The target is the HTH-type transcriptional regulator SarZ from Ligilactobacillus.

Target sequence: MNGKKDYELSSVESEFCFAIYFTERSLAKFFSKILKEFKLTFTQYVTLLILWQEQKPVKMSEITSHLQLDYGTTSPLFKRMEKNEWITRNYSPEDKRKVYIELTEKGKSKEKIINERVKEYLNSVNKTTDEYKKELKSIYQVNNKLKNANDYLEDLF

Starting minibinder sequence: GEKEKRLLRLLMRIMDLLDQARKVRILADNATLEYEDHVEEYITGSVPNPKTLEEIEAEAANLKRMAKRIDDLVDEAYDAAREKDAVKKSN

Co-folded model of the target and the binder:
Amino acid sequence: MNGKKDYELSSVESEFCFAIYFTERSLAKFFSKILKEFKLTFTQYVTLLILWQEQKPVKMSEITSHLQLDYGTTSPLFKRMEKNEWITRNYSPEDKRKVYIELTEKGKSKEKIINERVKEYLNSVNKTTDEYKKELKSIYQVNNKLKNANDYLEDLF
Amino acid sequence: GEKEKRLLRLLMRIMDLLDQARKVRILADNATLEYEDHVEEYITGSVPNPKTLEEIEAEAANLKRMAKRIDDLVDEAYDAAREKDAVKKSN
């Protein structure tokens, strides 16, 4: 069942890990050029994508979890976003440890122009919507394989 | 067996390294833009304390240096893995 052959565990699985990492690194670099005029990092842009979709205050912990980051990483990003008037951070009166992130009027008003600019740059990649959909399906399949591999490893340790 | 456990521990280390590399890069990118924000504020007459600007520049430079060192380590780890595959194919 488990096979007794010498297993090249890291050959394929590690290649997926590196490929995803390099892809994310390249994507962040590509978007940094688009986002420069808005003074946003890629991760801050993804934060806005979450908030634009939710259309309501979102717990800071939920955004951090969606980004698969930690508070040490997201806190400085959110602080800068608040200073630049993209968001506000609101503490719950019932529980001081609960922090909600909410778009400002600037944050709401900029969605259309940022989305249009991003769309213009993505069109320069010369891909059709159908090609993007096929790639997205493949990326989700790879993500599921990595998630399953991570869960398997945690169960062993 | 024990070989499987050692290989799986290596995969966990690679995933942790890549996750750490990503987080450092994210912090470095933010710090770089934060420095640029303060430079712009200085130019437009909304001047922060010059001492604060110098401190923010040093922090951004340190994070950028750390991110580069980690990127180099990630690239080295990837190259080493590929060298192992090439040796196996030739044998």

All structures described here were computed, so every effect on binding should be read as a prediction rather than a measurement.

## Variant 1: E4D

E4, in the binder's first helix, had no stable contact with the target. In predicted binding, E4D versus the starting design was roughly a tie. D4 was equally unengaged, which probably explains why shortening the side chain mattered little. The starting design remained the reference, the best design so far and the basis for the next variant.

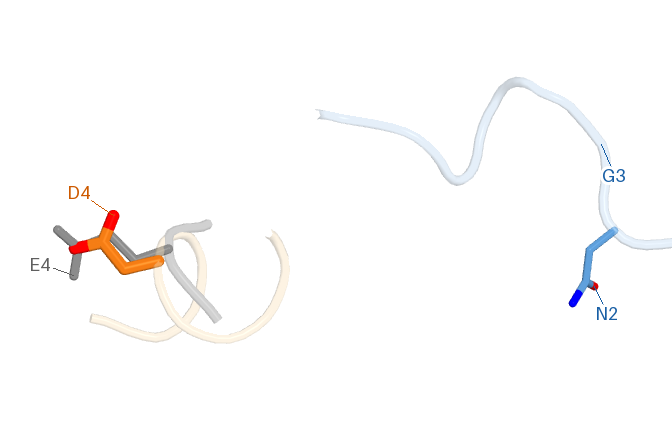
E4D near target N2 and G3, with the old side chain in gray, the new one in orange and target residues in blue. Throughout, dashed lines are the polar contacts of just the one model drawn; the text follows the consensus of the predictions, so the two can differ.

## Variant 2: I43E/E76Q

Neither I43 in the binder's first helix nor E76 in its second made lasting contact with SarZ. The takeaway for I43E/E76Q was that predicted binding improved. E43 stayed off the interface, Q76 only grazed target M1, and binder D85 lost a hydrogen bond to target S11. These contacts did not explain the gain, and neither change was tested alone. Both were carried forward in the new reference.

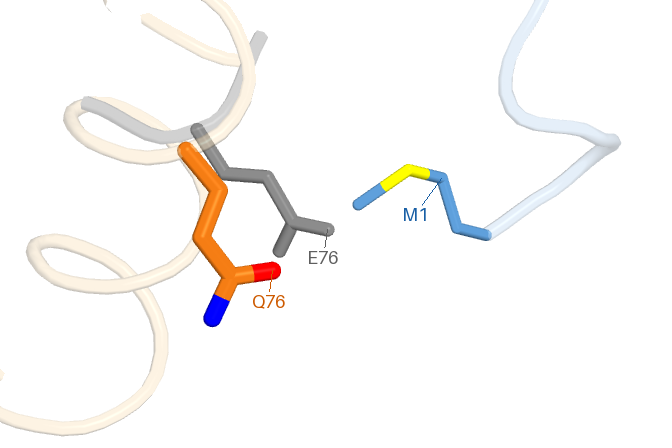
E76Q beside target M1.

## Variant 3: L10F/N30S

In the first helix, binder L10 rested against target D6. Binder N30 hydrogen-bonded to target Q44 and the backbone of P76, and lay against L77 and R80. The computed consequence of L10F/N30S was much worse binding. F10 met target S14, while S30 kept only the L77 contact. Serine was probably too short to reach asparagine's partners, although this pair alone could not separate the two changes.

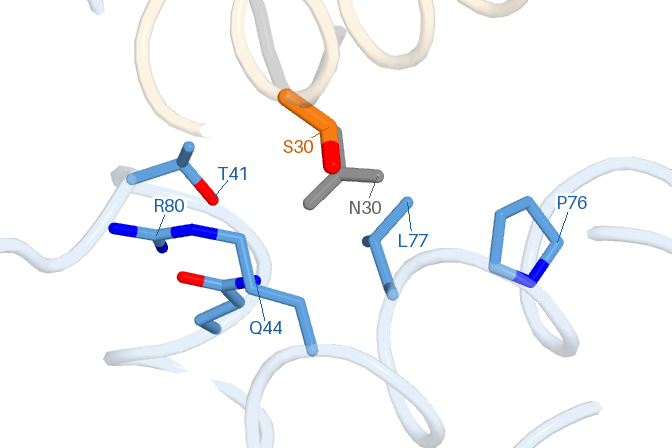
N30S among target T41, Q44, P76, L77 and R80.

## Variant 4: K23W

Binder K23, in the first helix, lay along target L69 and formed a salt bridge with D70. With K23W, the design ranked below the reference in predicted binding. The tryptophan merely brushed target Q68, L69, D70 and T73. Lysine offers a flexible hydrocarbon stem and a positive tip, and a rigid, neutral ring apparently replaced neither.

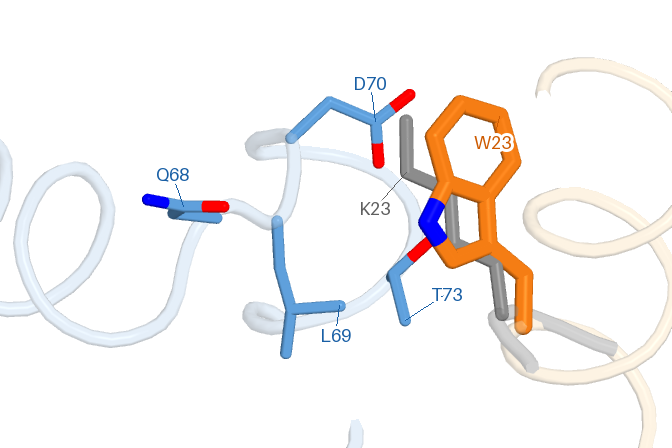
K23W with target Q68, L69, D70 and T73.

## Variant 5: D37K

Further along the first helix, binder D37 made a salt bridge with target R80 and a hydrogen bond to N84. The D37K variant was predicted to bind far less avidly than the reference. It could not be placed reliably on the target, so its contacts were unknown. A plausible cause was repulsion, since the change put a positive charge where an acid had paired with arginine.

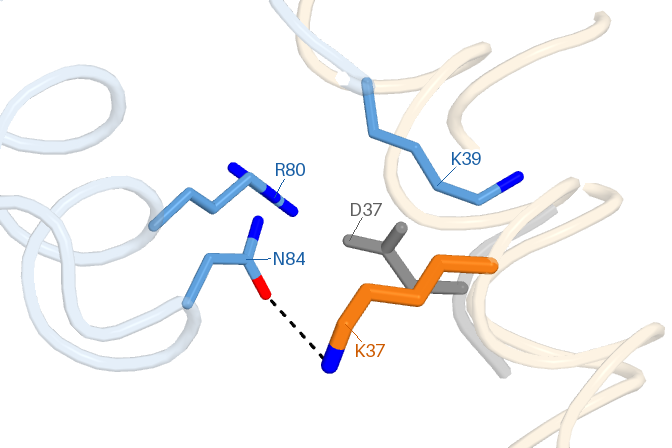
D37K with target K39, R80 and N84.

## Variant 6: D29Q/E40Q

Of these two acids in the binder's first helix, D29 lightly touched target T41 and E40 formed a salt bridge with target K39. The predicted call on D29Q/E40Q was reduced binding. Q29 skimmed target A28 and T41, and Q40 held K39 through a hydrogen bond. Losing the charge pair may have been the cost, but binder I14 and M15 also lost packing, and neither change was isolated.

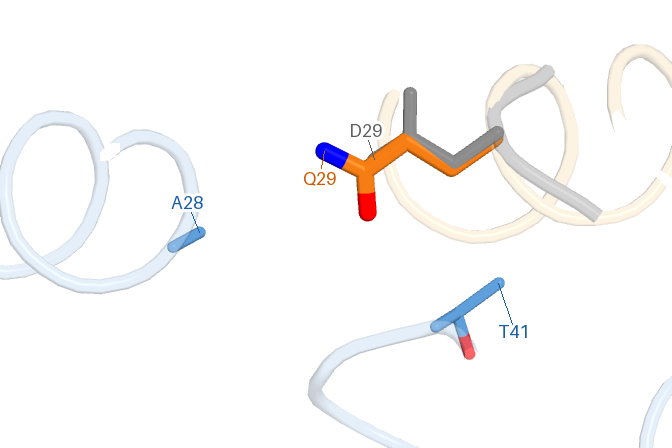
D29Q near target A28 and T41.

## Variant 7: R13K/Y78L

Binder R13, in the first helix, scarcely reached target N2, whereas Y78, in the second, sat against target F18 and F22. In modelled binding, R13K/Y78L versus the reference came out in favor of the reference. K13 had no regular partner, and L78 contacted target E15 and F18 but not F22. Leucine may have covered the two target rings less well than tyrosine, though a contribution from R13K could not be excluded.

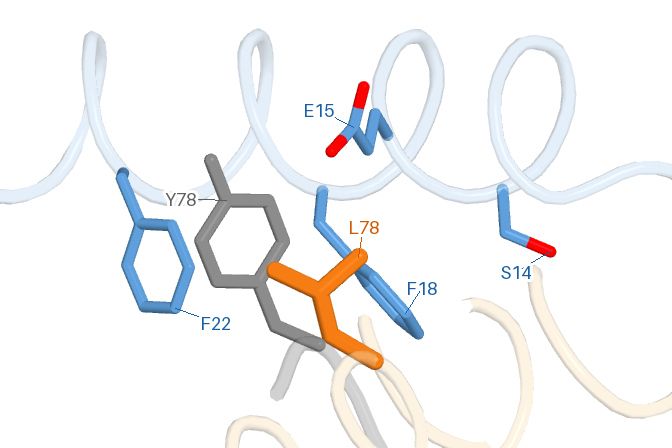
Y78L with target S14, E15, F18 and F22.

## Variant 8: L33Q

L33, in the binder's first helix, nestled against target L40, T41 and R80. For L33Q, the upshot was that predicted binding deteriorated. Q33 still touched T41 and R80, and added hydrogen bonds to R80 and the L40 backbone. A polar group must give up water to enter an interface, so the new bonds probably failed to repay that cost and the loss of leucine's nonpolar surface.

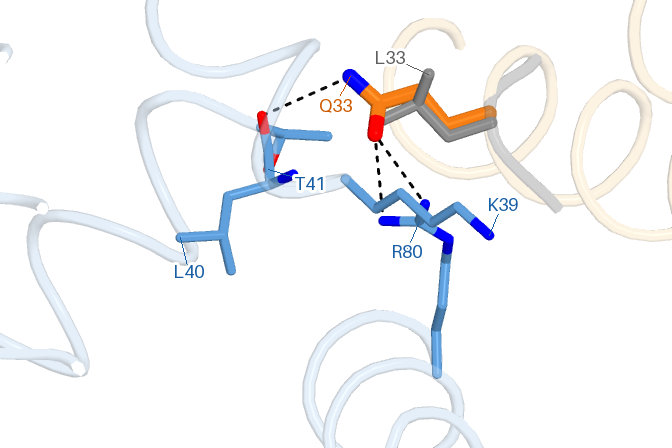
L33Q among target K39, L40, T41 and R80.

## Variant 9: N30S

Binder N30 linked target Q44 and the P76 backbone through hydrogen bonds while touching L77 and R80. Made alone, N30S had the consequence that computed binding worsened sharply. S30 again retained only L77, and binder A77 lost contact with target F18. The serine was thus enough for a large loss without L10F, most likely because both hydrogen bonds disappeared.

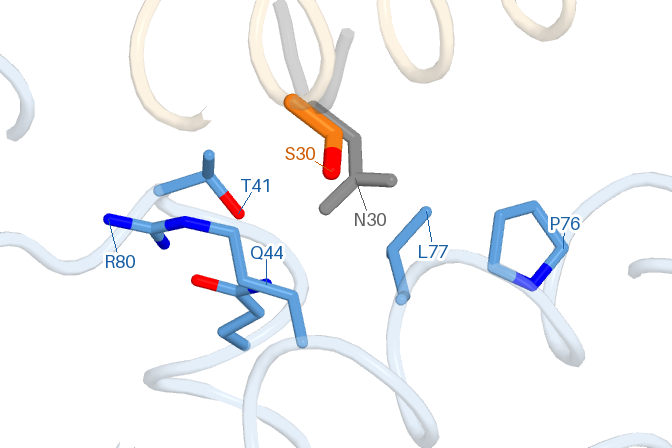
N30S with target T41, Q44, P76, L77 and R80.

## Variant 10: N30E/Y78M

This pair altered binder N30, the partner of target Q44 and P76, and binder Y78, which covered target F18 and F22. With N30E/Y78M, the design was expected to rank far below the reference as a binder. M78 kept both rings and also touched target E15. E30 hydrogen-bonded to target T41 and Q44 but lost P76 and R80. A charged glutamate cannot donate a hydrogen bond to a backbone carbonyl as asparagine can, which may account for part of the loss.

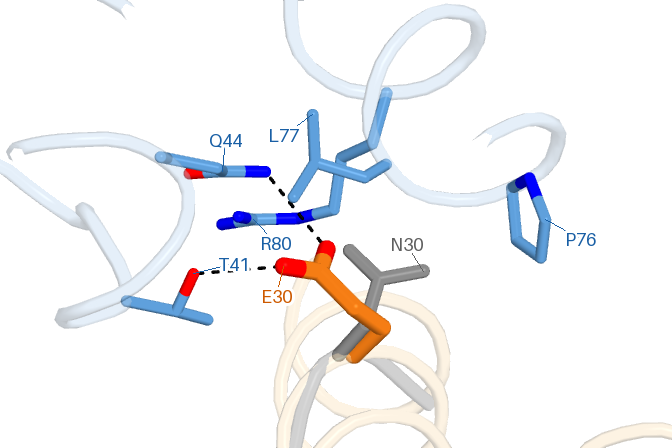
N30E among target T41, Q44, P76, L77 and R80.

## Variant 11: D85T

In the second helix, binder D85 hydrogen-bonded to target S10 but lay near the like charge of target E15. The D85T variant was predicted to bind about as well as the reference. T85 made only glancing contact with target S10, S11 and E15. Relief from repulsion may have offset the lost hydrogen bond, and the change was not kept.

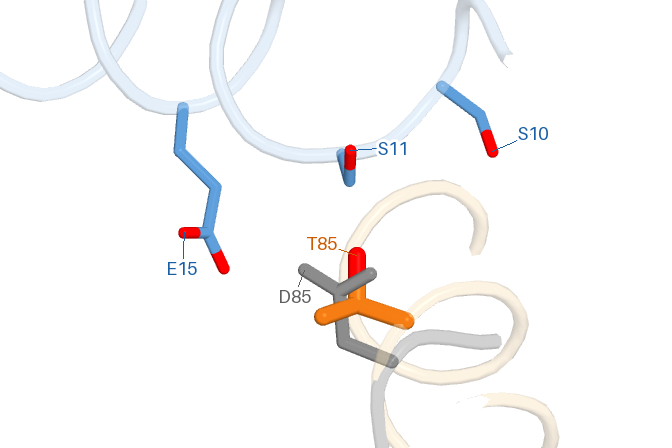
D85T near target S10, S11 and E15.

## Variant 12: N30E/R82K

Binder N30 was held among target Q44, P76, L77 and R80, while R82, in the binder's second helix, only just reached target E15. For N30E/R82K, the prediction was reduced binding. K82 had no persistent contact, and E30 again bonded to target T41 and Q44 while giving up P76 and R80. In both glutamate variants, binder I26 also lost target L77. Together with the serine result, this suggested that the site needed asparagine's particular reach and amide group.

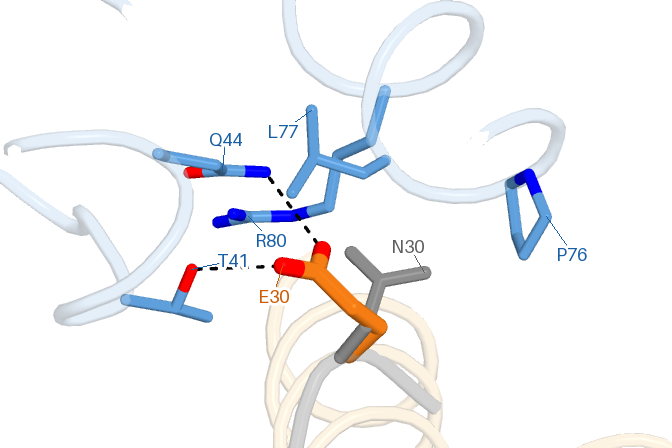
N30E with target T41, Q44, P76, L77 and R80.

## Variant 13: L18D

Binder L18, in the first helix, fitted against target C17, F18 and Y21. Comparing L18D with the reference gave the reference a large advantage in predicted binding. The binder shifted, D18 kept only Y21, and binder I14, M15 and A21 lost their contacts with the same patch. Placing a carboxylate on this hydrophobic surface was probably costly enough to disturb its neighbors.

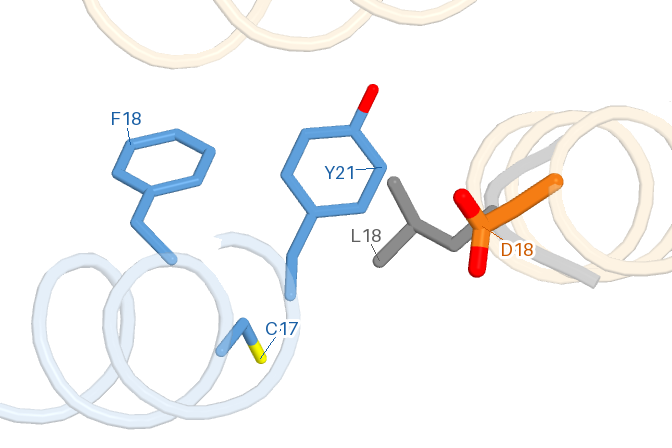
L18D against target C17, F18 and Y21.

## Variant 14: K84F

K84, in the binder's second helix, made only marginal contact with target E8. The takeaway for K84F was that predicted binding improved greatly. F84 settled against target S11 and E13, and the binder changed position. Binder L8, I14 and R22 gained contacts with target F157, C17 and E24, respectively, while binder R22, D37 and E41 lost those with target L69, N84 and K83.

The ring's partners were polar, so the gain may have come from added surface contact and better seating overall rather than from filling a hydrophobic pocket. K84F was carried forward in the new reference.

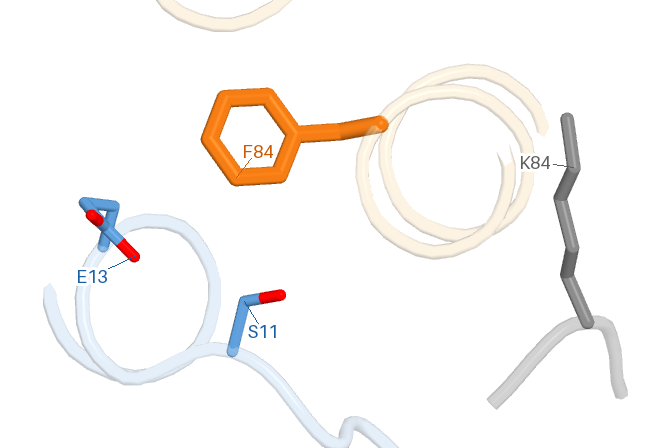
K84F with target S11 and E13, the old binder laid onto the new pose.

## Variant 15: E4D

In the new reference, binder E4 still had no steady partner on the target. As for the consequences of E4D, modelled binding held. D4 also stayed free of the target, consistent with a position outside the interface, and the change was not retained.

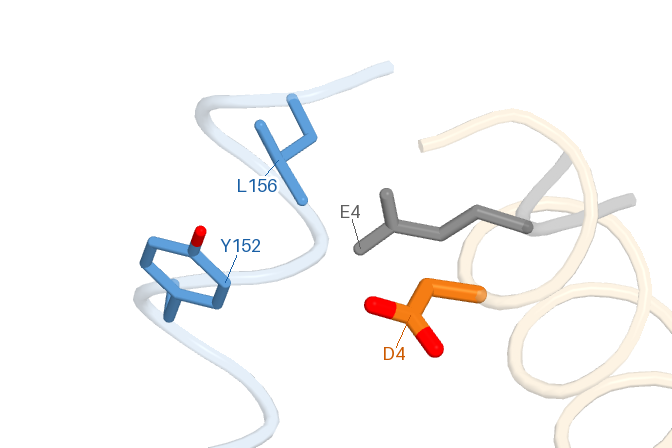
E4D with target Y152 and L156.

## Variant 16: E34D/I70E

Binder E34, in the first helix, leaned on target R80 and formed salt bridges with R80 and K83. Binder I70, in the second, grazed target Y21 and R25. With E34D/I70E, the design ranked alongside the reference in predicted binding. D34 kept both salt bridges but lost the packing, and E70 hydrogen-bonded to Y21. The effects may have been small or may have cancelled, and the reference stood.

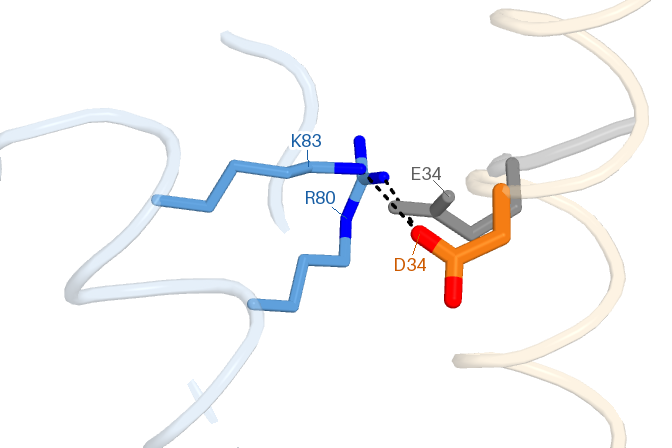
E34D beside target R80 and K83.

## Variant 17: D29E/I70E

Binder D29 now rested on target T41, and binder I70 lay at the edge of target Y21 and R25. The D29E/I70E variant was expected to bind about as avidly as the reference. E29 kept T41, while E70 gained a hydrogen bond to Y21 and a salt bridge with target R25. Competition from water may have left these bonds with little net value. Neither change was kept.

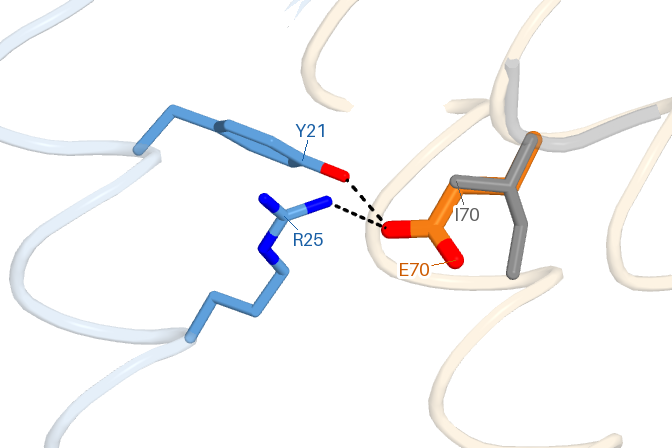
I70E beside target Y21 and R25.

## Variant 18: I26S/A77W

Binder I26, in the first helix, sat among target T43, L69, T73 and L77, and binder A77, in the second, touched target F18. The predicted call on I26S/A77W was greatly reduced binding. S26 made only a hydrogen bond to T43. W77 contacted target F18 and Y21, but binder I14 and L18 lost F18. Serine may have left a cavity and tryptophan may have crowded its neighbors, but their shares could not be separated.

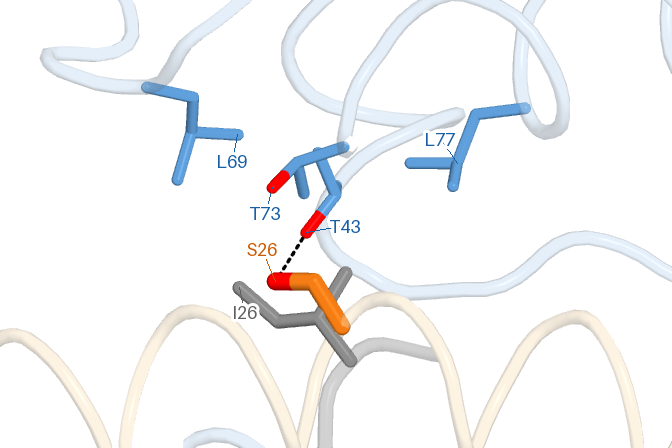
I26S among target T43, L69, T73 and L77.

## The resulting design

The best design overall carried I43E/E76Q/K84F. It was predicted to bind far better than the starting design, with a confidently modelled interface.

Final sequence: GEKEKRLLRLLMRIMDLLDQARKVRILADNATLEYEDHVEEYETGSVPNPKTLEEIEAEAANLKRMAKRIDDLVDQAYDAAREFDAVKKSN

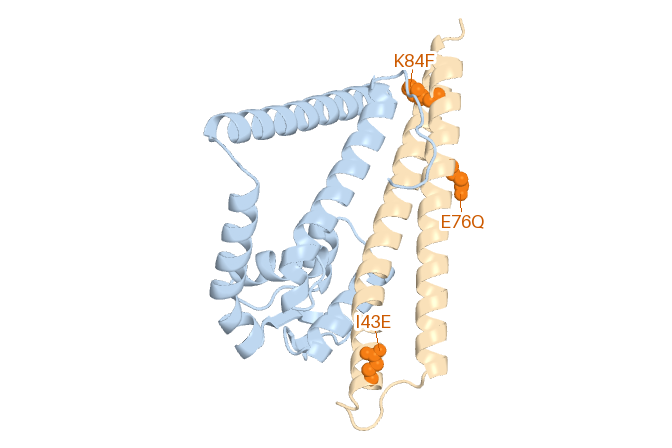
The whole final complex, with the target in pale blue, the binder in pale orange and the side chains changed by I43E/E76Q/K84F as orange spheres.

## What SarZ wants from a binder

The predictions favored nonpolar packing along the binder's first helix: L18 on target C17, F18 and Y21, L33 on target L40, T41 and R80, and probably I26 near target L69 and L77. On the second helix, they favored phenylalanine at 84 against target S11 and E13 and, less certainly, an aromatic residue at 78 beside target F18.

Among polar residues, they favored asparagine at binder position 30, linking target Q44 and the P76 backbone, lysine at 23 opposite target D70, and an acid at 37 facing target R80. Binder acids at 34 and 40 also paired with the target's basic K39, R80 and K83, though their value was not isolated. I43E/E76Q was favored as a pair, for no evident structural reason.

The predictions argued against putting a charge on the hydrophobic patch, reversing the charge at 37, replacing N30 with serine or glutamate, and trading snug nonpolar side chains for polar ones, even when these formed new hydrogen bonds.